Biochemist: The target is a PsbP C-terminal domain-containing protein from Flavobacteriales, possibly just one domain of it.

Target: MLYAQDNWKTLEQDNYTISYPDTWISSDEKPQPSIRFLLLSEETSGAKDMFRENINLTTENLGDRTISLKEYSEFSIDQVKAQFPSAELISNMTIDLNENKATSIIWKGDFGNNNITLKFRQLFFIKKGTAYALTFSSSEAEFDHYSKIANSIFNSFKIN

Starting 63-residue minibinder: MRKRLTAEEAREILNKAFKEFIKSGNVTEVIIMFSPAGDEPAFTFIFKRKDGSKYIIKLYRRR

What is the site like?

Structural biologist: It is a sheet flanked by a helix and loops, with exposed hydrophobic residues such as target Phe51, Phe84 and Phe111. The structures and binding effects here are all computed, with no experimental test.

Biochemist: Binder Thr28 grazes target Met50, and binder Glu40 touches target Pro33 and hydrogen-bonds to Ser34. Do Thr28→Asn and Glu40→Leu improve binding?

Structural biologist: No, predicted binding stays about the same, so the start remains the running best. Asn28 still grazes Met50, and Leu40 only packs against Ser34, suggesting those hydrogen bonds are dispensable.

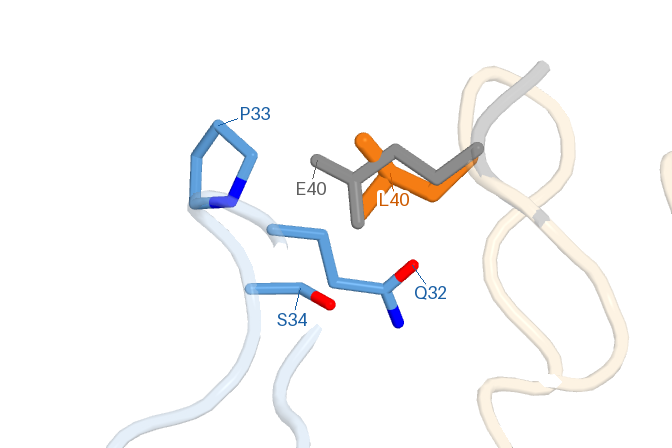
Glu40→Leu beside target Gln32, Pro33 and Ser34, with the old side chain gray, the new orange and the target blue. Dashes in these pictures mark polar contacts in a single prediction; only those that persist from model to model count as bonds in the text.

Biochemist: Helix residue Asn15 hydrogen-bonds to target Gly112 and Asn113, Ala37 touches target Glu60, and Lys48 has no steady partner. Are Asn15→Ser, Ala37→Asn and Lys48→His harmful or helpful?

Structural biologist: Helpful, the predictions say, and all three enter the running best. Ser15 keeps those bonds and also packs against Asn113, Asn37 stays on Glu60, and His48 brushes target Glu29. Smaller serine may fit the loop better, but no swap is isolated.

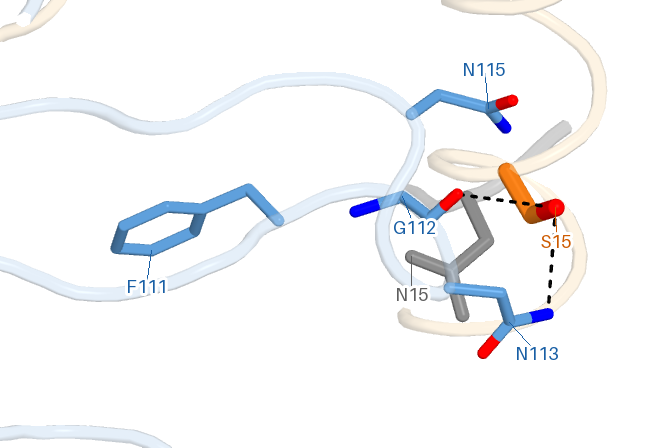
Asn15→Ser beside target Gly112 and Asn113.

Biochemist: Phe21 rests on target Met50, Thr28 grazes it, and Glu40 bonds to target Ser34. Should Phe21→Trp, Thr28→Asp and Glu40→Trp go into affinity maturation?

Structural biologist: No; they seem to undermine predicted binding. Trp21 adds target Ile116 and Asp28 changes little, but Trp40 only skims target Gln32. Since leucine was tolerated there, bulk may be the trouble.

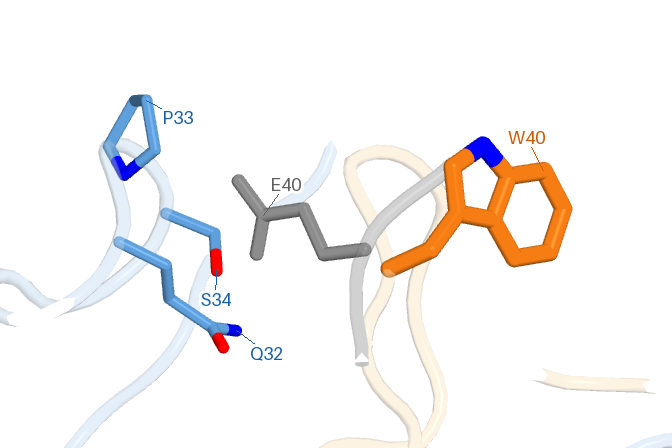
Glu40→Trp beside target Gln32, Pro33 and Ser34.

Biochemist: Ser15 bonds to target Gly112 and Asn113, Thr28 brushes target Met50, and Arg62 skims target Ala82 and Gln83. Does a design with Ser15→Pro, Thr28→Ile and Arg62→Lys bind better?

Structural biologist: No, it is predicted to bind worse. Ile28 changes little, Lys62 has no steady partner, and Pro15 keeps only Gly112 packing. Proline cannot donate hydrogen bonds and may strain the helix.

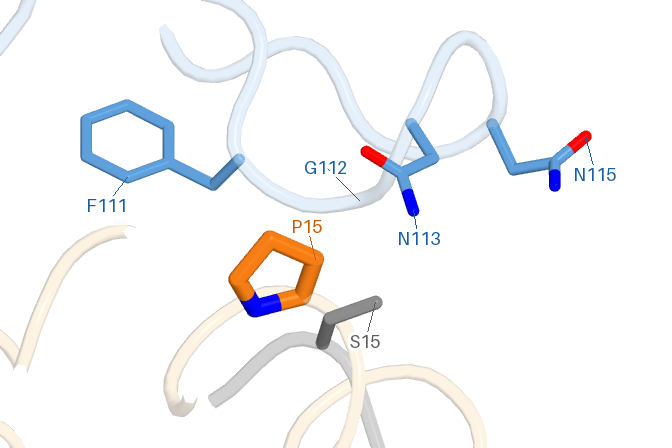
Ser15→Pro beside target Gly112 and Asn113.

Biochemist: Loop residue Pro36 nestles among target Thr58, Tyr72, Phe124 and Ala133, while Ile46 grazes target Glu29 and Arg62 grazes target Gln83. Do Pro36→Glu, Ile46→Arg and Arg62→Tyr harm or help?

Structural biologist: They apparently harm modelled binding, although Glu36 bonds to target Ser76 and Arg46 forms a salt bridge with target Glu29. Tyr62 merely brushes Gln83. Putting charge into proline's largely nonpolar niche may outweigh the gains.

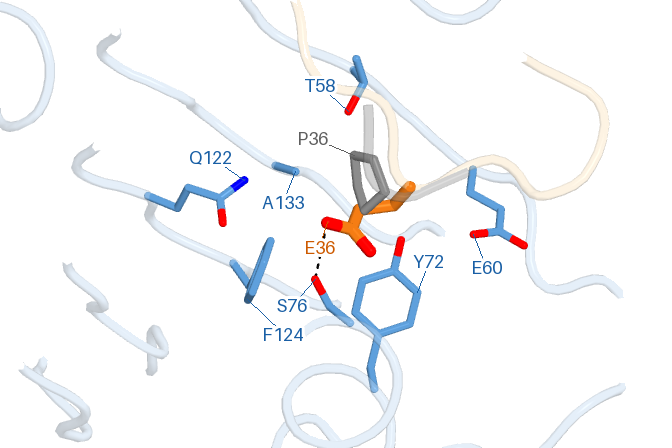
Pro36→Glu among target Thr58, Tyr72, Ser76, Phe124 and Ala133.

Biochemist: Binder Glu29 pairs with target Arg52, and binder Lys54 with target Glu29. Phe34, in the first strand, packs against target Val80 and Gln122. Should Glu29→Arg, Phe34→Tyr and Lys54→Arg go forward?

Structural biologist: No; computed binding drops. Arg54 keeps its salt bridge and Tyr34 bonds to target Ser76, but Arg29 puts positive charge beside Arg52, a plausible penalty.

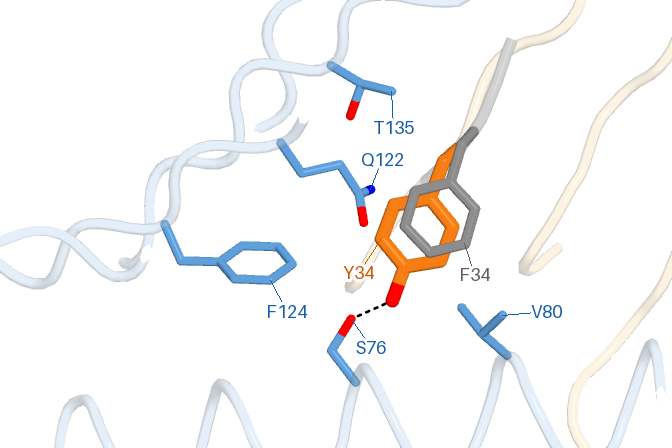
Phe34→Tyr near target Ser76, Val80, Gln122 and Phe124.

Biochemist: Next to the Glu29 bridge with target Arg52, binder Ile31 touches target Leu40. Pro41 makes a backbone bond to target Gln32. Do Glu29→Lys, Ile31→Val and Pro41→Glu strengthen binding?

Structural biologist: No, weaker binding is expected. Val31 keeps Leu40 and adds Arg52, but Lys29 cannot pair with Arg52 and Glu41 lacks the backbone bond. Either loss could matter.

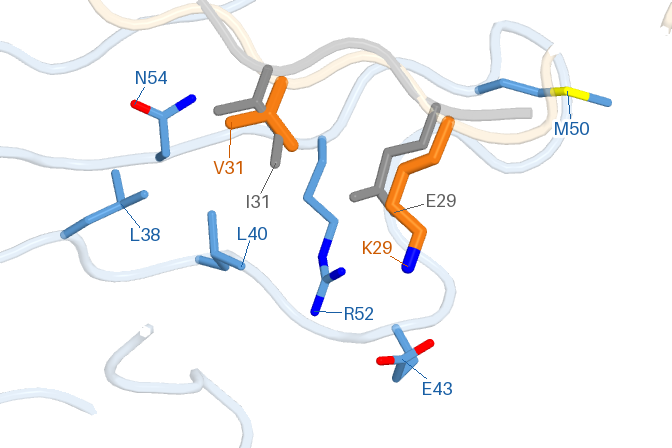
Glu29→Lys and Ile31→Val near target Leu40 and Arg52.

Biochemist: Ile32 sits against target Phe51, Leu118 and Phe120, and Phe34 against target Val80. Are Ile32→Tyr and Phe34→Arg harmful or helpful?

Structural biologist: Very harmful, by prediction. The binder can no longer be placed reliably, so its contacts are unknown. A larger polar ring and a charge probably suit this hydrophobic surface poorly.

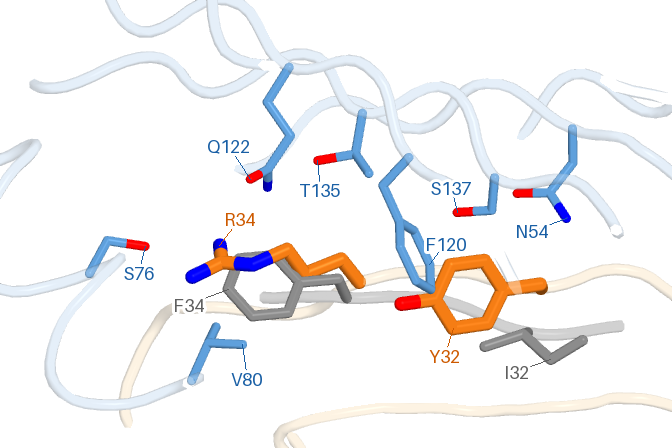
Ile32→Tyr and Phe34→Arg, overlaid on the earlier design's pose, near target Val80, Phe120 and Gln122.

Biochemist: Phe21 touches target Met50. In the second strand, Phe43 meets target Phe84, Trp107, Phe111 and Phe120, and Phe45 meets Phe111. Should Phe21→Tyr, Phe43→Ser and Phe45→Leu advance?

Structural biologist: No; they seem to weaken modelled binding. Tyr21 bonds to the target backbone from Asp49 to Phe51, but Ser43 retains only Phe84 and Leu45 has no steady contact. Lost aromatic packing likely dominates.

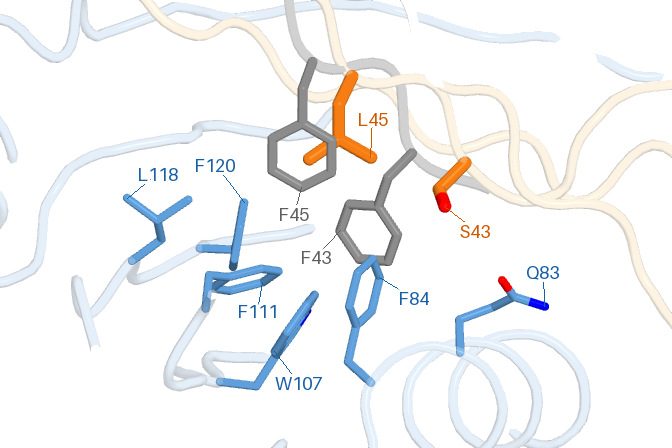
Phe43→Ser and Phe45→Leu near target Phe84, Trp107, Phe111 and Phe120.

Biochemist: Phe34, Phe45 and Leu59 touch target Val80, Phe111 and Phe84, respectively. Do Phe34→Leu, Phe45→Tyr and Leu59→Lys improve binding?

Structural biologist: No, predicted binding falls. Leu34 leaves Val80 for target Phe120, Tyr45 trades packing for a bond to Phe111's backbone, and Lys59 shifts to target Gln83. The hydrophobic patch may be less well covered.

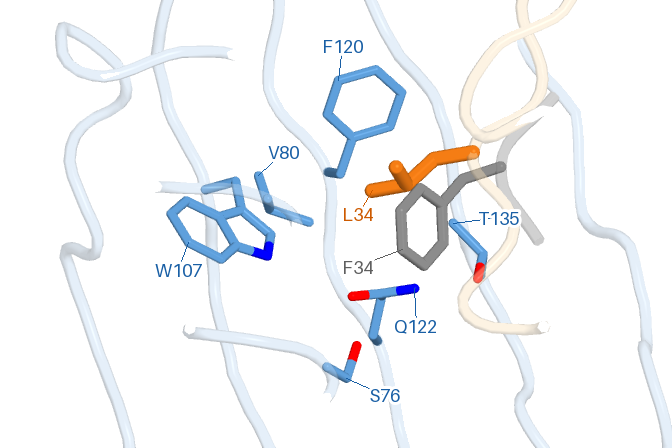
Phe34→Leu near target Val80, Phe120 and Gln122.

Biochemist: Helix residue Leu14 leans on target Phe111, and Phe34 on target Val80 and Gln122. Do Leu14→Tyr and Phe34→His harm or help?

Structural biologist: They harm computed binding, apparently. Tyr14 adds bonds to the backbone of target Phe111 and Asn113, but His34 keeps only Val80. Its smaller, polar ring may fill the space poorly.

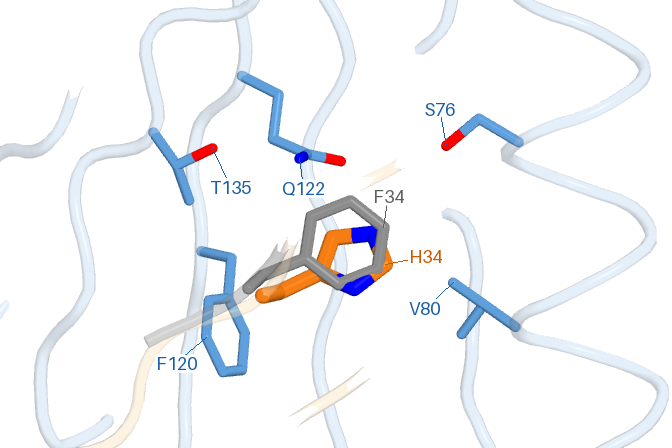
Phe34→His near target Val80 and Gln122.

Biochemist: Glu29 pairs with target Arg52, Ile32 packs against target Phe51, Leu118 and Phe120, and Glu40 bonds to target Ser34. Do Glu29→Asp, Ile32→Phe and Glu40→Lys belong in affinity maturation?

Structural biologist: No; they lower the expected affinity. Asp29 loses the salt bridge, perhaps through shorter reach, and Lys40 touches only target Pro33. Phe32 leaves Phe51 and Leu118 and changes backbone partners, suggesting a ring displaces the strand.

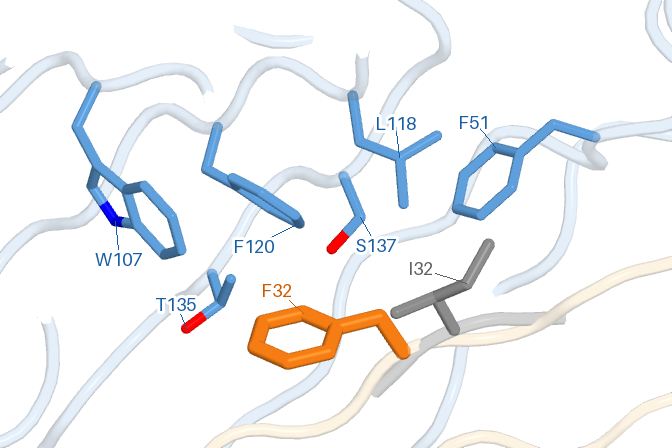
Ile32→Phe near target Phe51, Leu118, Phe120 and Ser137.

Biochemist: Binder Glu29 pairs with target Arg52, and Phe34 has a backbone bond to target Asn56 alongside its packing. Do Glu29→Lys and Phe34→Pro give tighter binding?

Structural biologist: No, the prediction is worse. Lys29 finds target Glu43 but sits near the like-charged Arg52. Pro34 packs against target Phe120 and Thr135 and loses the Asn56 bond, probably because proline lacks an amide hydrogen.

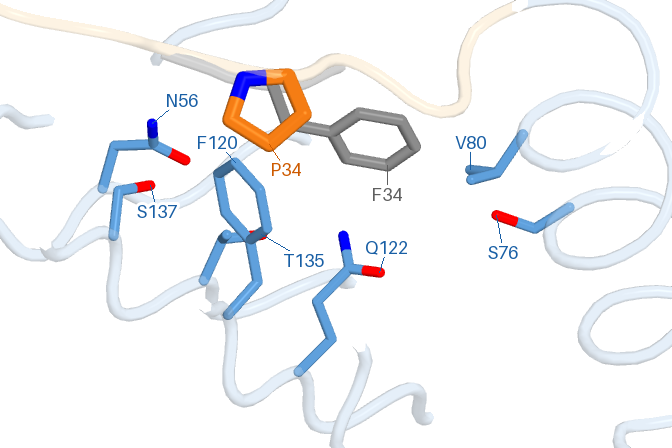
Phe34→Pro near target Asn56, Phe120 and Thr135.

Biochemist: Lys19 and Tyr60 skim target Asn115 and Gln83, respectively, and Phe34 rests on target Val80. Are Lys19→Gly, Phe34→Leu and Tyr60→Lys harmful or helpful?

Structural biologist: Harmful, according to the predictions. Lys60 makes a backbone bond to Gln83, but Leu34 again leaves Val80, now for target Trp107, Phe120 and Thr135. Gly19 has no steady partner and may loosen the helix.

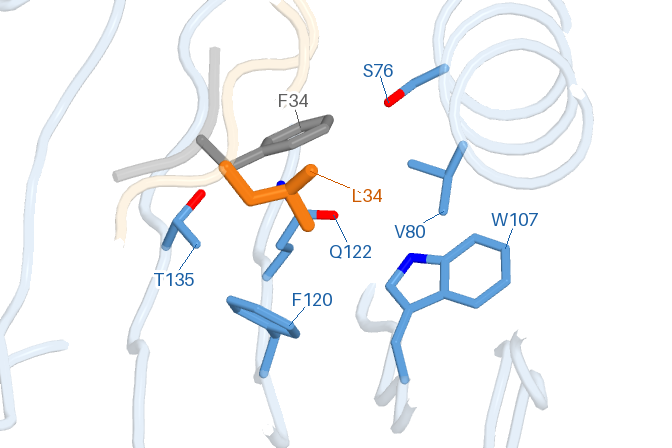
Phe34→Leu near target Val80, Trp107, Phe120 and Thr135.

Biochemist: Phe43 fills the target's aromatic cluster, and Leu59 touches target Phe84. Should Phe43→Ile and Leu59→Tyr go forward?

Structural biologist: No; modelled binding suffers. Tyr59 adds target Gln83, but Ile43 keeps Phe84 and Phe111 while losing target Trp107 and Phe120. As with serine, a shorter side chain seems unable to span the cluster.

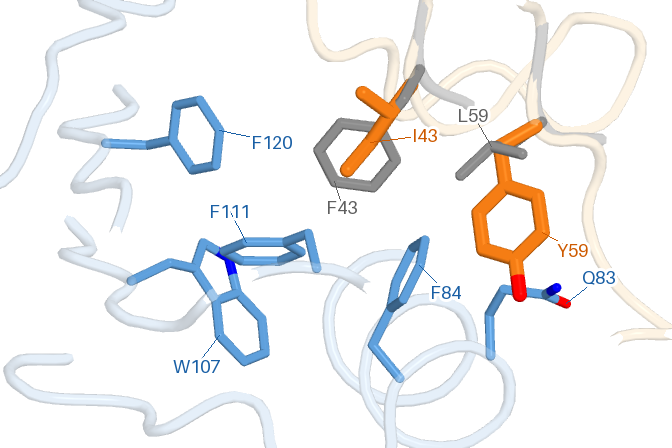
Phe43→Ile and Leu59→Tyr near target Gln83, Phe84, Trp107 and Phe120.

Biochemist: Helix residue Phe18 touches target Phe51, Phe111 and Ile116, while Ala42, in the second strand, has no steady partner. Do Phe18→Tyr and Ala42→Leu improve binding?

Structural biologist: Yes, predicted binding rises sharply, and both enter the running best. Tyr18 lies against target Met50 and Ile116. Leu42 reaches Gln79, Val80 and Gln83 on the target helix, and binder Arg11 now packs against target Phe84 and Phe111. The added packing plausibly helps, though neither swap appears alone.

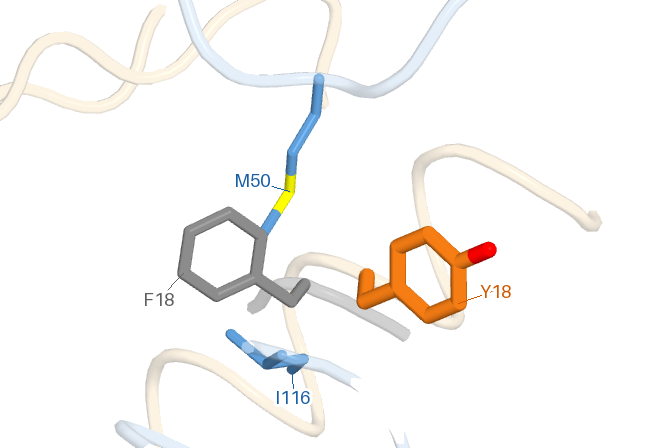
Phe18→Tyr near target Met50 and Ile116, with the previous binder overlaid on this design's pose.

Biochemist: Which design is best overall?

Structural biologist: That last one, predicted to bind far better than the start. It carries Asn15→Ser, Phe18→Tyr, Ala37→Asn, Ala42→Leu and Lys48→His.

Final sequence: MRKRLTAEEAREILSKAYKEFIKSGNVTEVIIMFSPNGDEPLFTFIFHRKDGSKYIIKLYRRR

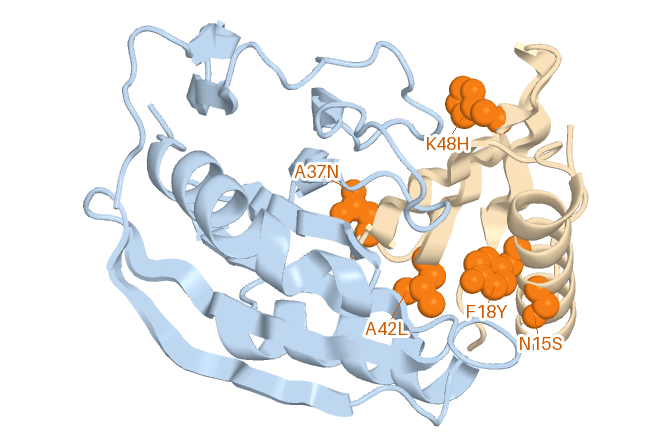
The final complex, with the target pale blue, the binder pale orange and side chains that differ from the start as orange spheres.

Biochemist: What does this target want from a binder?

Structural biologist: Swaps come in groups, so single-position lessons are inferences. The predictions favor a strand bonded to the target backbone, with hydrophobic side chains that fit: binder Ile32 against target Phe51 and Leu118, Phe34 against Val80, Pro36 by Tyr72, and Phe43 across the aromatic cluster. They also favor binder Leu42 against the target helix, Tyr18 by target Met50, Ser15 bonding to target Asn113, and Glu29 paired with target Arg52.

On the binder, they argue against positive charge at 29, rings at 32, replacing Phe34, shrinking Phe43, and proline at 15. Extra hydrogen bonds do not appear to make up for lost hydrophobic packing.